Side chains at the interface of a minibinder and an IS200-like transposase domain

A tyrosine on one of the target's helices is the landmark of this site, with side chains from the binder's first and fourth helices gathered against it. The target is a transposase IS200-like domain-containing protein from Bacillales, and its partner is a helical minibinder of 63 residues.

Target sequence: MARQRRRWHPDRFHHVIMRGNNRRNIYQHPADFSAFFRSLSYAYSKHPFSIVAYCVMSNHYHLLIRSPEVPLGKVMSYMNRYFSDYYRRKYEYTGFLYESRYYSDMITNSKGLLTVSRYIHRNPIETTIPMVSRMEQYAYSSFYYYKTAAPSPYPFLDLELLPASLPMKEQQTKHDYCLYCEEEKTKLTVENE

Starting binder sequence: SEEELRQRLAEELTRLVQAVVARGPGALDKIRELQRKHPRIIQEIKEVLPDLAVIIQWGIDNE

In silico complex, binder last:
């Protein structure tokens, strides 16, 4: 079986999962989440990238990210250095915050992009004890910006690609994308193309 | 029906995969139990949702 992890392609999105070391809840307070998003902005200032979905949980985060200029590892390094400096100063922590190896999987088609994005956006309602009753209520998920049409403060957040990737040309609005994510039934038949 | 069972198992597997990512205790063991009880259906779900299969394997590799 070929190893597909850590592959990078400048024109492809990758599903990235980064976990806190030893199950640590590294994002505890609103300021910690703010610092995480500042780490993304810092990394973006070095090498622009595009994110179509994210969800930041207390002990891990998901990104659906394309890095056209540099390998993902370099973007991750900028983010983790920035956030680690913040965390060490705030909490006087001296250990490693993150596991040494992050999950990365290259997404090769529109169906995969949609499926992974739905998985990411549903995370806050699919924990053992749901964190919120509706996906848009979770402040640290990109789903809020798809659902409410609120302007994004983040230059790296692309809100147009996922709706445009829906299979039916007449059903490619942000509302249609949100309905896709909100559908509780997973399409498991041949008709789910 | 089998279709209702398949749908319930897909939802349960997805929640367990989320728990694997979050390092929830016993999540991989529960996935193994589902695979033992419903091997054909779980394999079919993994083929339709290959991202779940890749994450499960990653969880096993880092167990």
């Amino acid at each position: 079986m070929a190893r597909q992890r850590r592959r990078w392609h400048p024109d492809r999105f990758h599903h990235v999962i980064m976990r806190g070391n030893n199950r640590r809840n590294i994002y505890q307070h609103p300021a910690d989440f703010s610092a995480f998003f500042r780490s993304l902005s810092y990394a973006y200032s070095k090498h622009p990238f595009s994110i179509v979905a994210y969800c930041v949980m207390s002990n891990h985060y998901h990104l659906l990210i394309r890095s056209p200029e540099v390998p993902l590892g370099k973007v991750m390094s900028y983010m983790n250095r920035y956030f680690s400096d913040y965390y060490r100063r705030k909490y006087e922590y001296t250990g490693f915050l993150y596991e040494s190896r992050y999950y990365s999987d290259m997404i090769t088609n529109s169906k995969g992009l949609l499926t992974v994005s739905r998985y990411i956006h549903r995370n806050p309602i699919e924990t053992t004890i749901p964190m919120v009753s509706r996906m848009e209520q979770y402040a640290y998920s990109s789903f809020y910006y798809y659902k409410t049409a609120a302007p994004s403060p983040y230059p790296f957040l692309d809100l147009e690609l996922l709706p445009a990737s829906l299979p039916m040309k007449e059903q490619q609005t942000k509302h249609d994308y949100c309905l896709y994510c909100e559908e509780e039934k997973t399409k498991l038949t041949v008709e789910n193309e | 029906s089998e279709e209702e069972l398949r749908q319930r198992l897909a939802e349960e597997l997805t929640r367990l995969v989320q728990a694997v990512v979050a390092r929830g205790p016993g999540a991989l063991d529960k996935i193994r139990e589902l695979q033992r009880k419903h091997p054909r259906i779980i394999q079919e779900i993994k083929e339709v949702l290959p991202d779940l299969a890749v994450i499960i394997q990653w969880g096993i590799d880092n167990e």

That tyrosine is Tyr119. The target also presents strands carrying Ile17, Arg19, His60 and Tyr103, and loops that include Arg23, Asn59 and the stretch from Glu184 to Leu188. Every structure and binding effect described here comes from computation, with no experiment behind it. Each variant carries mutations made in the template, meaning the best binder so far, which at first is the starting design.

Variant 1. The Gln18→Asn/Leu52→Val variant's predicted affinity is seemingly lower than the template's. On helix 1, Gln18 hydrogen-bonds to target Tyr119 and Asn123; the shorter Asn keeps Tyr119 but trades Asn123 for the backbone of Glu126. On helix 4, Val52 loses the packing that Leu has against Tyr119. Elsewhere in the binder, Thr14 leaves that ring and Trp58 gains target Ile17. This pair alone cannot show which mutation is responsible, and the template stays.

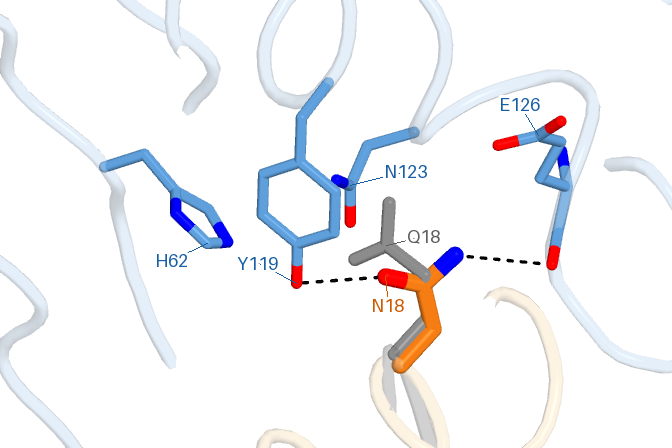
Gln18→Asn beside target Tyr119, Asn123 and Glu126, with the old side chain in gray, the new one in orange and target residues in blue. Here and below, any dashes link polar atoms that lie close in one sampled model; the text counts only contacts that most of the models share.

Variant 2. The Asp61→Met form of the binder is predicted to grip the target far less tightly. Asp61, on helix 4, has no lasting contact with the target, yet the mutant cannot be placed with confidence. The contacts do not explain this loss.

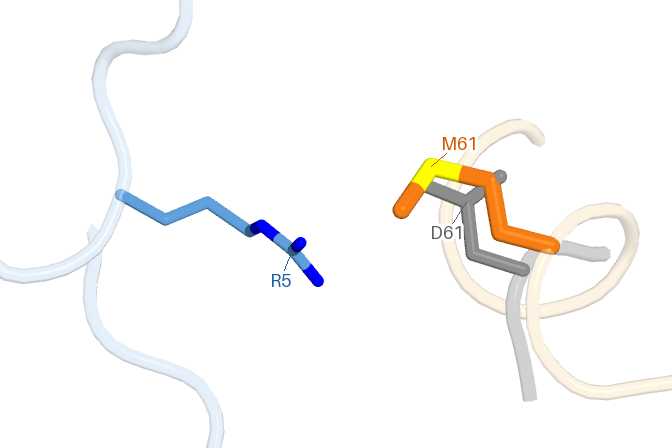
Asp61→Met, shown with target Arg5.

Variant 3. The binder bearing Ala10→Met/Val17→Met falls far short of the template in the predictions. These helix 1 residues rest on target Leu188 and Tyr119, respectively, and with both enlarged no reliable binding arrangement emerges. A long methionine may crowd either spot.

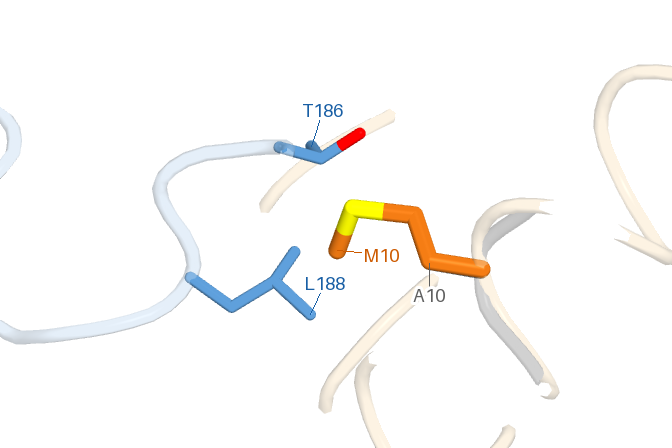
Ala10→Met near target Thr186 and Leu188.

Variant 4. Predicted affinity for the Arg6→Lys/Glu11→Ile variant goes down sharply. In helix 1 of the template, Arg6 lies against target Leu188, while Glu11 only grazes Glu184 and Lys185. Lys keeps the positive charge on a shorter chain, and Ile replaces an acid with a branched hydrocarbon. The resulting complex is too uncertain to tell which matters.

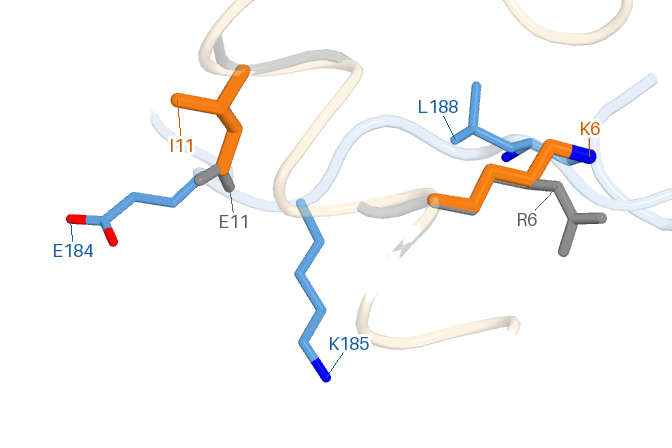
Arg6→Lys/Glu11→Ile with target Glu184, Lys185 and Leu188.

Variant 5. The Gln18→Asn variant's computed affinity appears far higher than the template's. Asn18 again packs against target Tyr119, hydrogen-bonds to it, and exchanges Asn123 for the Glu126 backbone, while binder Ala10 loses its contact with Leu188. An amide on a chain one carbon shorter may simply fit here better. The comparison also points to Leu52→Val as the liability in variant 1, probably through lost packing on Tyr119. This variant becomes the template.

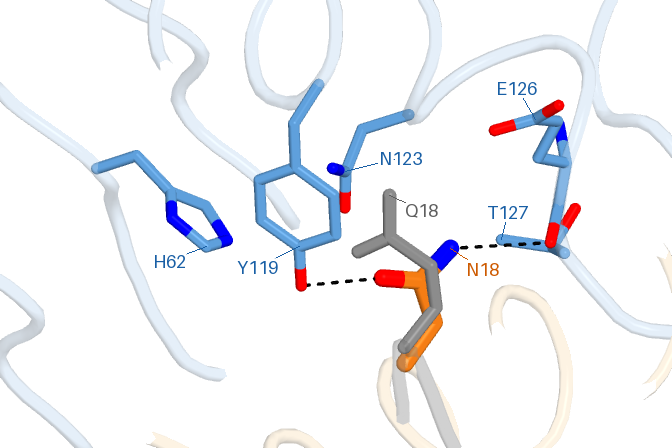
Gln18→Asn among target His62, Tyr119, Asn123, Glu126 and Thr127.

Variant 6. The Ile55→Ser form is expected to hold the target much less tightly. From helix 4, Ile55 spans target Ile17, Tyr103 and Tyr119, linking the strands to the landmark tyrosine. With Ser there, the binder finds no dependable position. A small hydroxyl side chain presumably cannot cover this largely nonpolar patch.

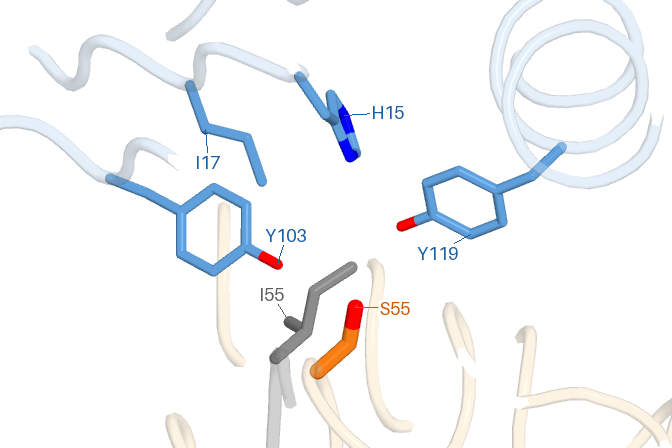
Ile55→Ser with target His15, Ile17, Tyr103 and Tyr119.

Variant 7. The binder bearing Ala22→Arg is predicted to underperform the template by a wide margin. At the end of helix 1, the backbone of Ala22 hydrogen-bonds to target Asn59. Arg22 lacks that bond and leans on target His60 instead, which suggests that a large side chain displaces a useful backbone contact.

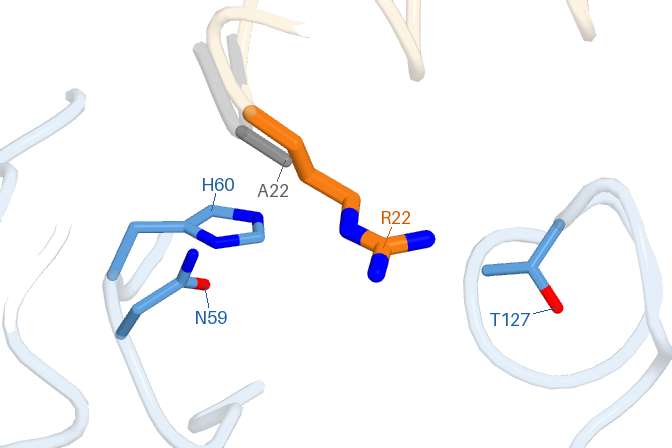
Ala22→Arg beside target Asn59, His60 and Thr127.

Variant 8. Predicted affinity for the Val21→Ala/Ile55→Ala variant drops steeply. In the template, Val21 on helix 1 nestles against target Ile17 and His60, and Ile55 shares Ile17 while also meeting Tyr103 and Tyr119. Trimming both to methyl groups leaves no convincing complex, probably because too little nonpolar surface is buried. Val21's own share cannot be separated out.

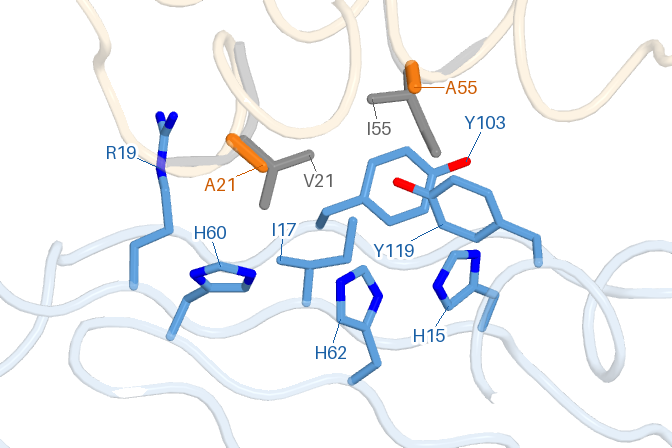
Val21→Ala/Ile55→Ala with target Ile17, Arg19, His60, Tyr103 and Tyr119.

Variant 9. The Glu11→Tyr variant's modelled affinity seems far lower than the template's. Where Glu11 brushes target Glu184, Tyr11 settles against Glu126. Binder Thr14 also gains Glu126, and binder Arg15 reaches target Thr128. Meanwhile, binder Gln7 loses a hydrogen bond to the Glu184 backbone, and Leu49 parts from target Thr186. The ring may draw the binder into a less favorable position, so new contacts need not mean a better interface.

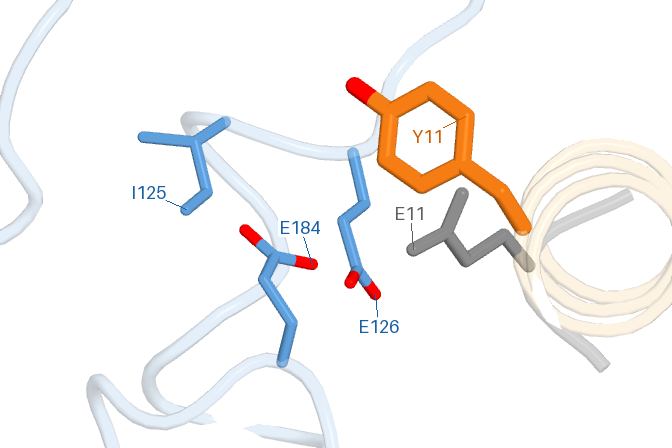
Glu11→Tyr near target Ile125, Glu126 and Glu184.

Variant 10. The Arg23→Gly form of the binder is computed to grip less tightly. Binder Arg23, in the loop after helix 1, lies along target Arg19 and the target's own Arg23, and forms a salt bridge with target Glu99. Gly retains only a backbone hydrogen bond to target Arg23. The lost packing and salt bridge apparently outweigh any relief from removing a positive charge near Arg19.

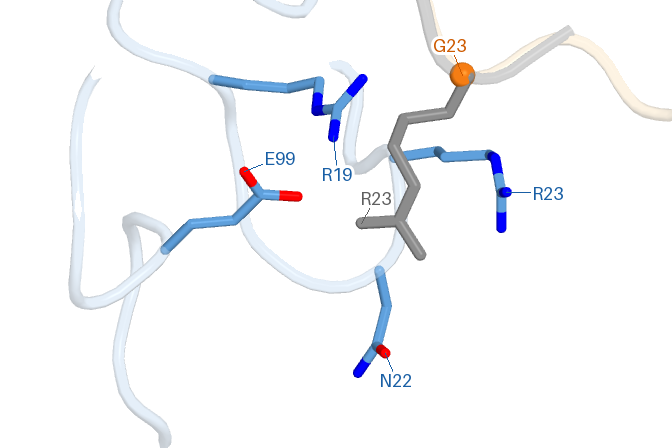
Binder Arg23→Gly with target Arg19, Asn22, Arg23 and Glu99.

Variant 11. The binder bearing Glu11→Phe/Ala22→Leu trails far behind the template in predicted binding. Phe11 leaves target Glu184 and only skims Glu126, while Leu22 gives up the bond to target Asn59 and rests on His60. Binder Arg15 gains a hydrogen bond to the target's Thr128 backbone, and Gln7 loses its bond to Glu184. These shifts echo variants 7 and 9, so either mutation could be costly.

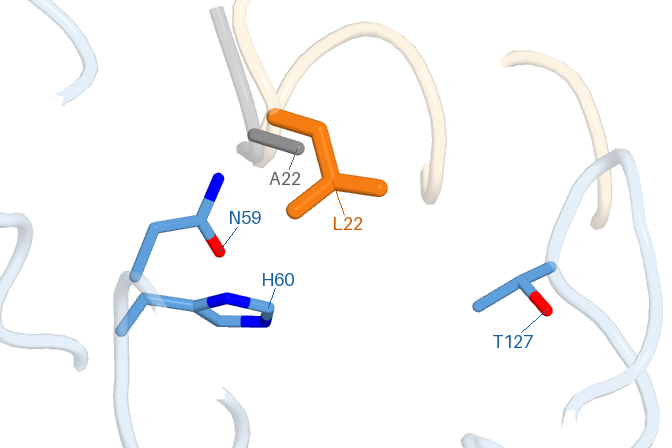
Ala22→Leu beside target Asn59, His60 and Thr127.

Variant 12. Predicted affinity for the Val17→Phe/Ile55→Thr variant falls a long way. Val17 makes only glancing contact with target Tyr119 in this template, whereas Ile55 is well seated on the nonpolar patch. The mutant has no trustworthy placement. Phe may be too bulky, and Thr, though branched like Ile, is smaller and more polar.

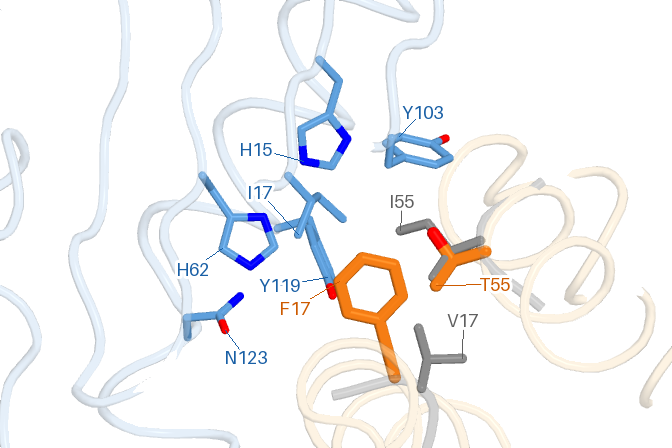
Val17→Phe/Ile55→Thr with target Ile17, Tyr103, Tyr119 and Asn123.

Variant 13. The Pro25→Trp variant's computed affinity looks much lower than the template's. Pro25, in the loop after helix 1, lightly touches target Arg23, and with Trp the bound arrangement becomes uncertain. So faint a contact hardly explains the result; proline's rigid backbone may shape the loop, or the indole may lack room.

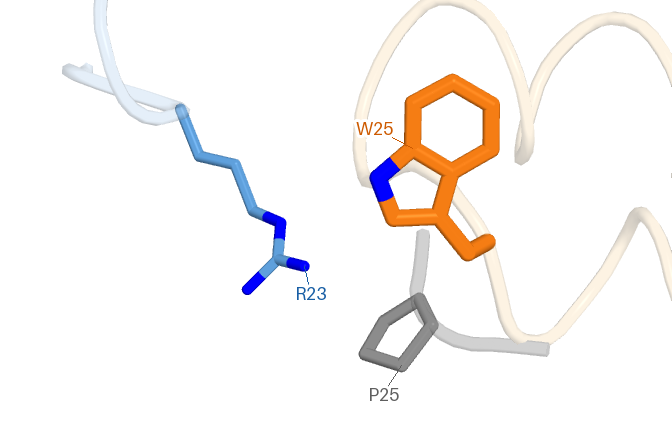
Pro25→Trp next to target Arg23.

Variant 14. The Arg23→Trp form of the binder is predicted to hold the target less tightly. Trp23 still lies against target Arg19 and Arg23 and also meets Glu99, but the salt bridge and backbone hydrogen bond are gone. Binder Gln7 loses its bond to target Glu184 as well. Taken with the Gly variant, this suggests that bulk cannot replace arginine's polar interactions.

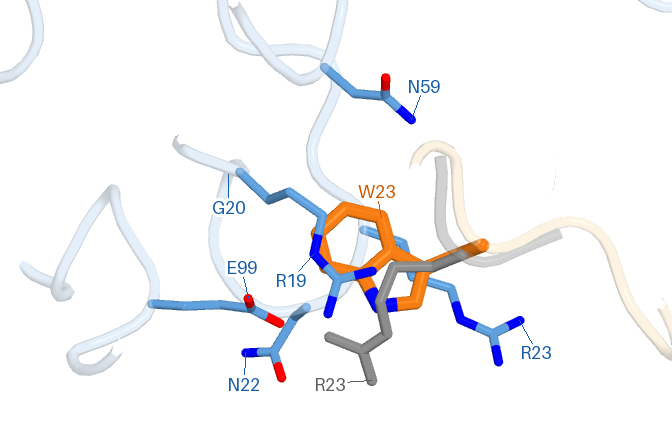
Binder Arg23→Trp with target Arg19, Arg23, Asn59 and Glu99.

Variant 15. The binder bearing Asn18→Glu/Ala22→Gly is expected to perform far worse than the template. Asn18 normally bonds to target Tyr119 and Glu126, and Ala22 to target Asn59, but the mutant yields no clear binding mode. Glu cannot donate hydrogen bonds as an amide does and brings negative charge near Glu126, while Gly may loosen the helix end. Either could contribute.

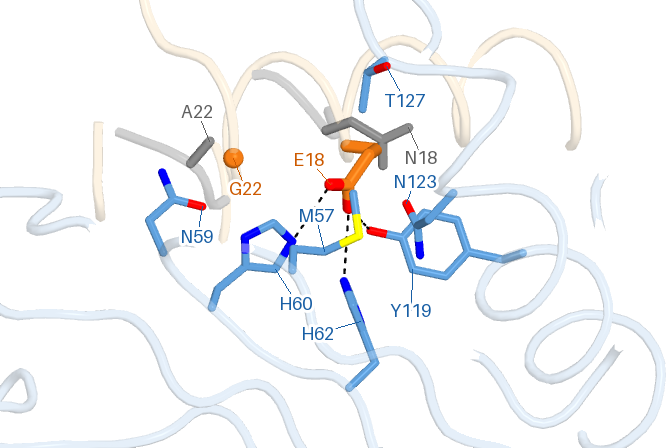
Asn18→Glu/Ala22→Gly with target Asn59, His60, Tyr119 and Asn123.

Variant 16. Predicted affinity for the Trp58→Gln variant goes down heavily. On helix 4, Trp58 sets its indole against target Arg19 and Tyr103; with Gln, the binder cannot be positioned reliably. A broad aromatic face suits both arginine and tyrosine neighbors, and a flexible amide is probably a poor substitute.

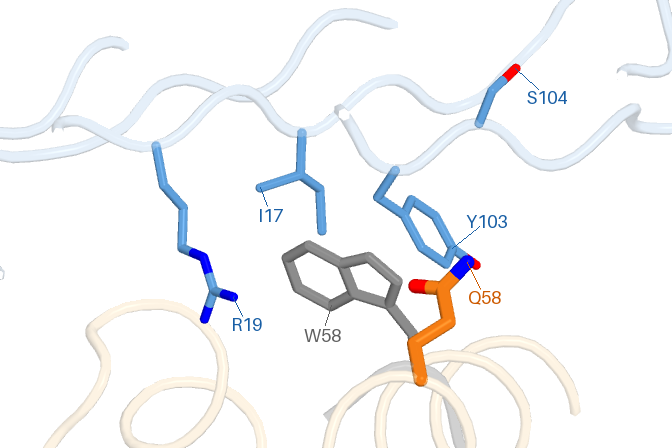
Trp58→Gln near target Ile17, Arg19 and Tyr103.

Variant 17. The Gly24→Glu variant's modelled affinity is seemingly higher than the template's. Gly24, in the loop after helix 1, makes no consistent contact, whereas Glu24 hydrogen-bonds to target Thr128. The gain plausibly comes from reaching a new polar partner without sacrificing existing ones. This variant becomes the template, carrying Asn18 and Glu24.

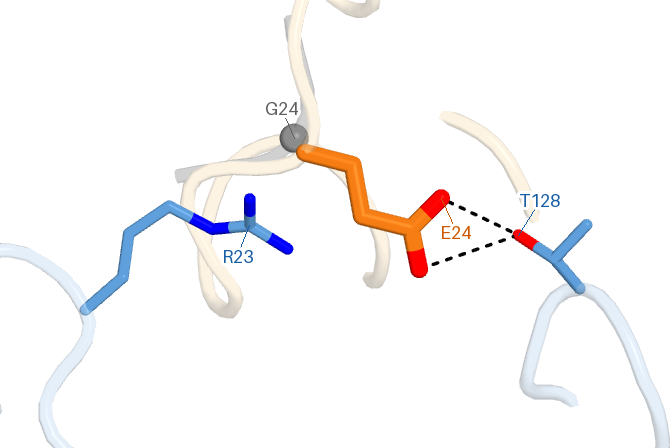
Gly24→Glu with target Arg23 and Thr128.

Variant 18. The Glu11→Lys/Asp51→His form is predicted to grip the target more tightly. Reversing the charge at position 11 turns a marginal contact with target Glu184 into a salt bridge. On helix 4, His51 keeps Asp's packing against target Val116 and adds Tyr119. Binder Ala10 regains target Leu188, and Pro25 settles onto target Arg23, although Gln7 loses its bond to the Glu184 backbone. Both mutations look chemically suitable, but neither is tested alone. Both enter the template.

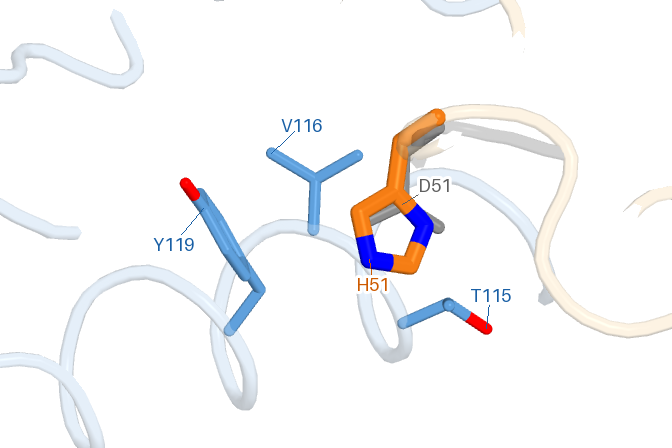
Asp51→His beside target Thr115, Val116 and Tyr119.

The best design overall is variant 18, which differs from the start by Glu11→Lys/Gln18→Asn/Gly24→Glu/Asp51→His. It is predicted to bind far better than the start, and its interface is modelled with confidence.

Final binder sequence: SEEELRQRLAKELTRLVNAVVAREPGALDKIRELQRKHPRIIQEIKEVLPHLAVIIQWGIDNE

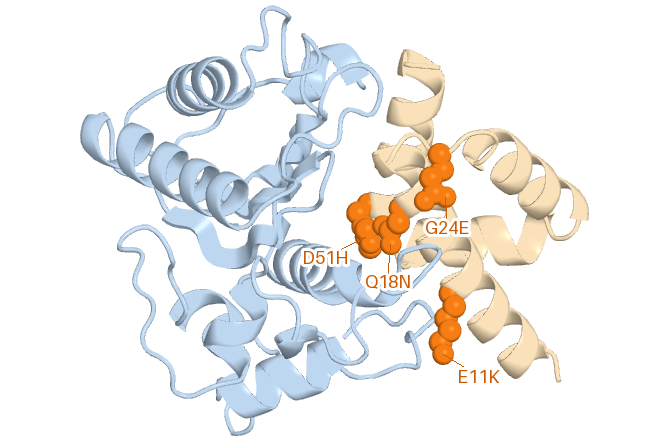
The whole final complex, with the target in pale blue, the binder in pale orange and side chains that differ from the start as orange spheres.

The predictions favor a binder that covers the target's Ile17, Tyr103 and Tyr119 with substantial nonpolar side chains. Ile55 and Trp58 have the most direct support, Leu52 is preferred to Val, and Val21 belongs to the same patch, though it is changed only in a pair. At position 18 they favor the short amide of Asn, bonded to target Tyr119 and the Glu126 backbone.

Around this core, they favor matched polar partners: binder Arg23 for target Glu99, and binder Glu24 for target Thr128. Binder Lys11, facing Glu184, and His51, against Val116 and Tyr119, are supported as a pair. The predictions argue against small or polar replacements in the nonpolar patch, large side chains in place of binder Ala22, and aromatic rings at position 11. They also favor keeping binder Pro25 and Asp61, where the replacements tried are costly even though the original residues touch the target little or not at all.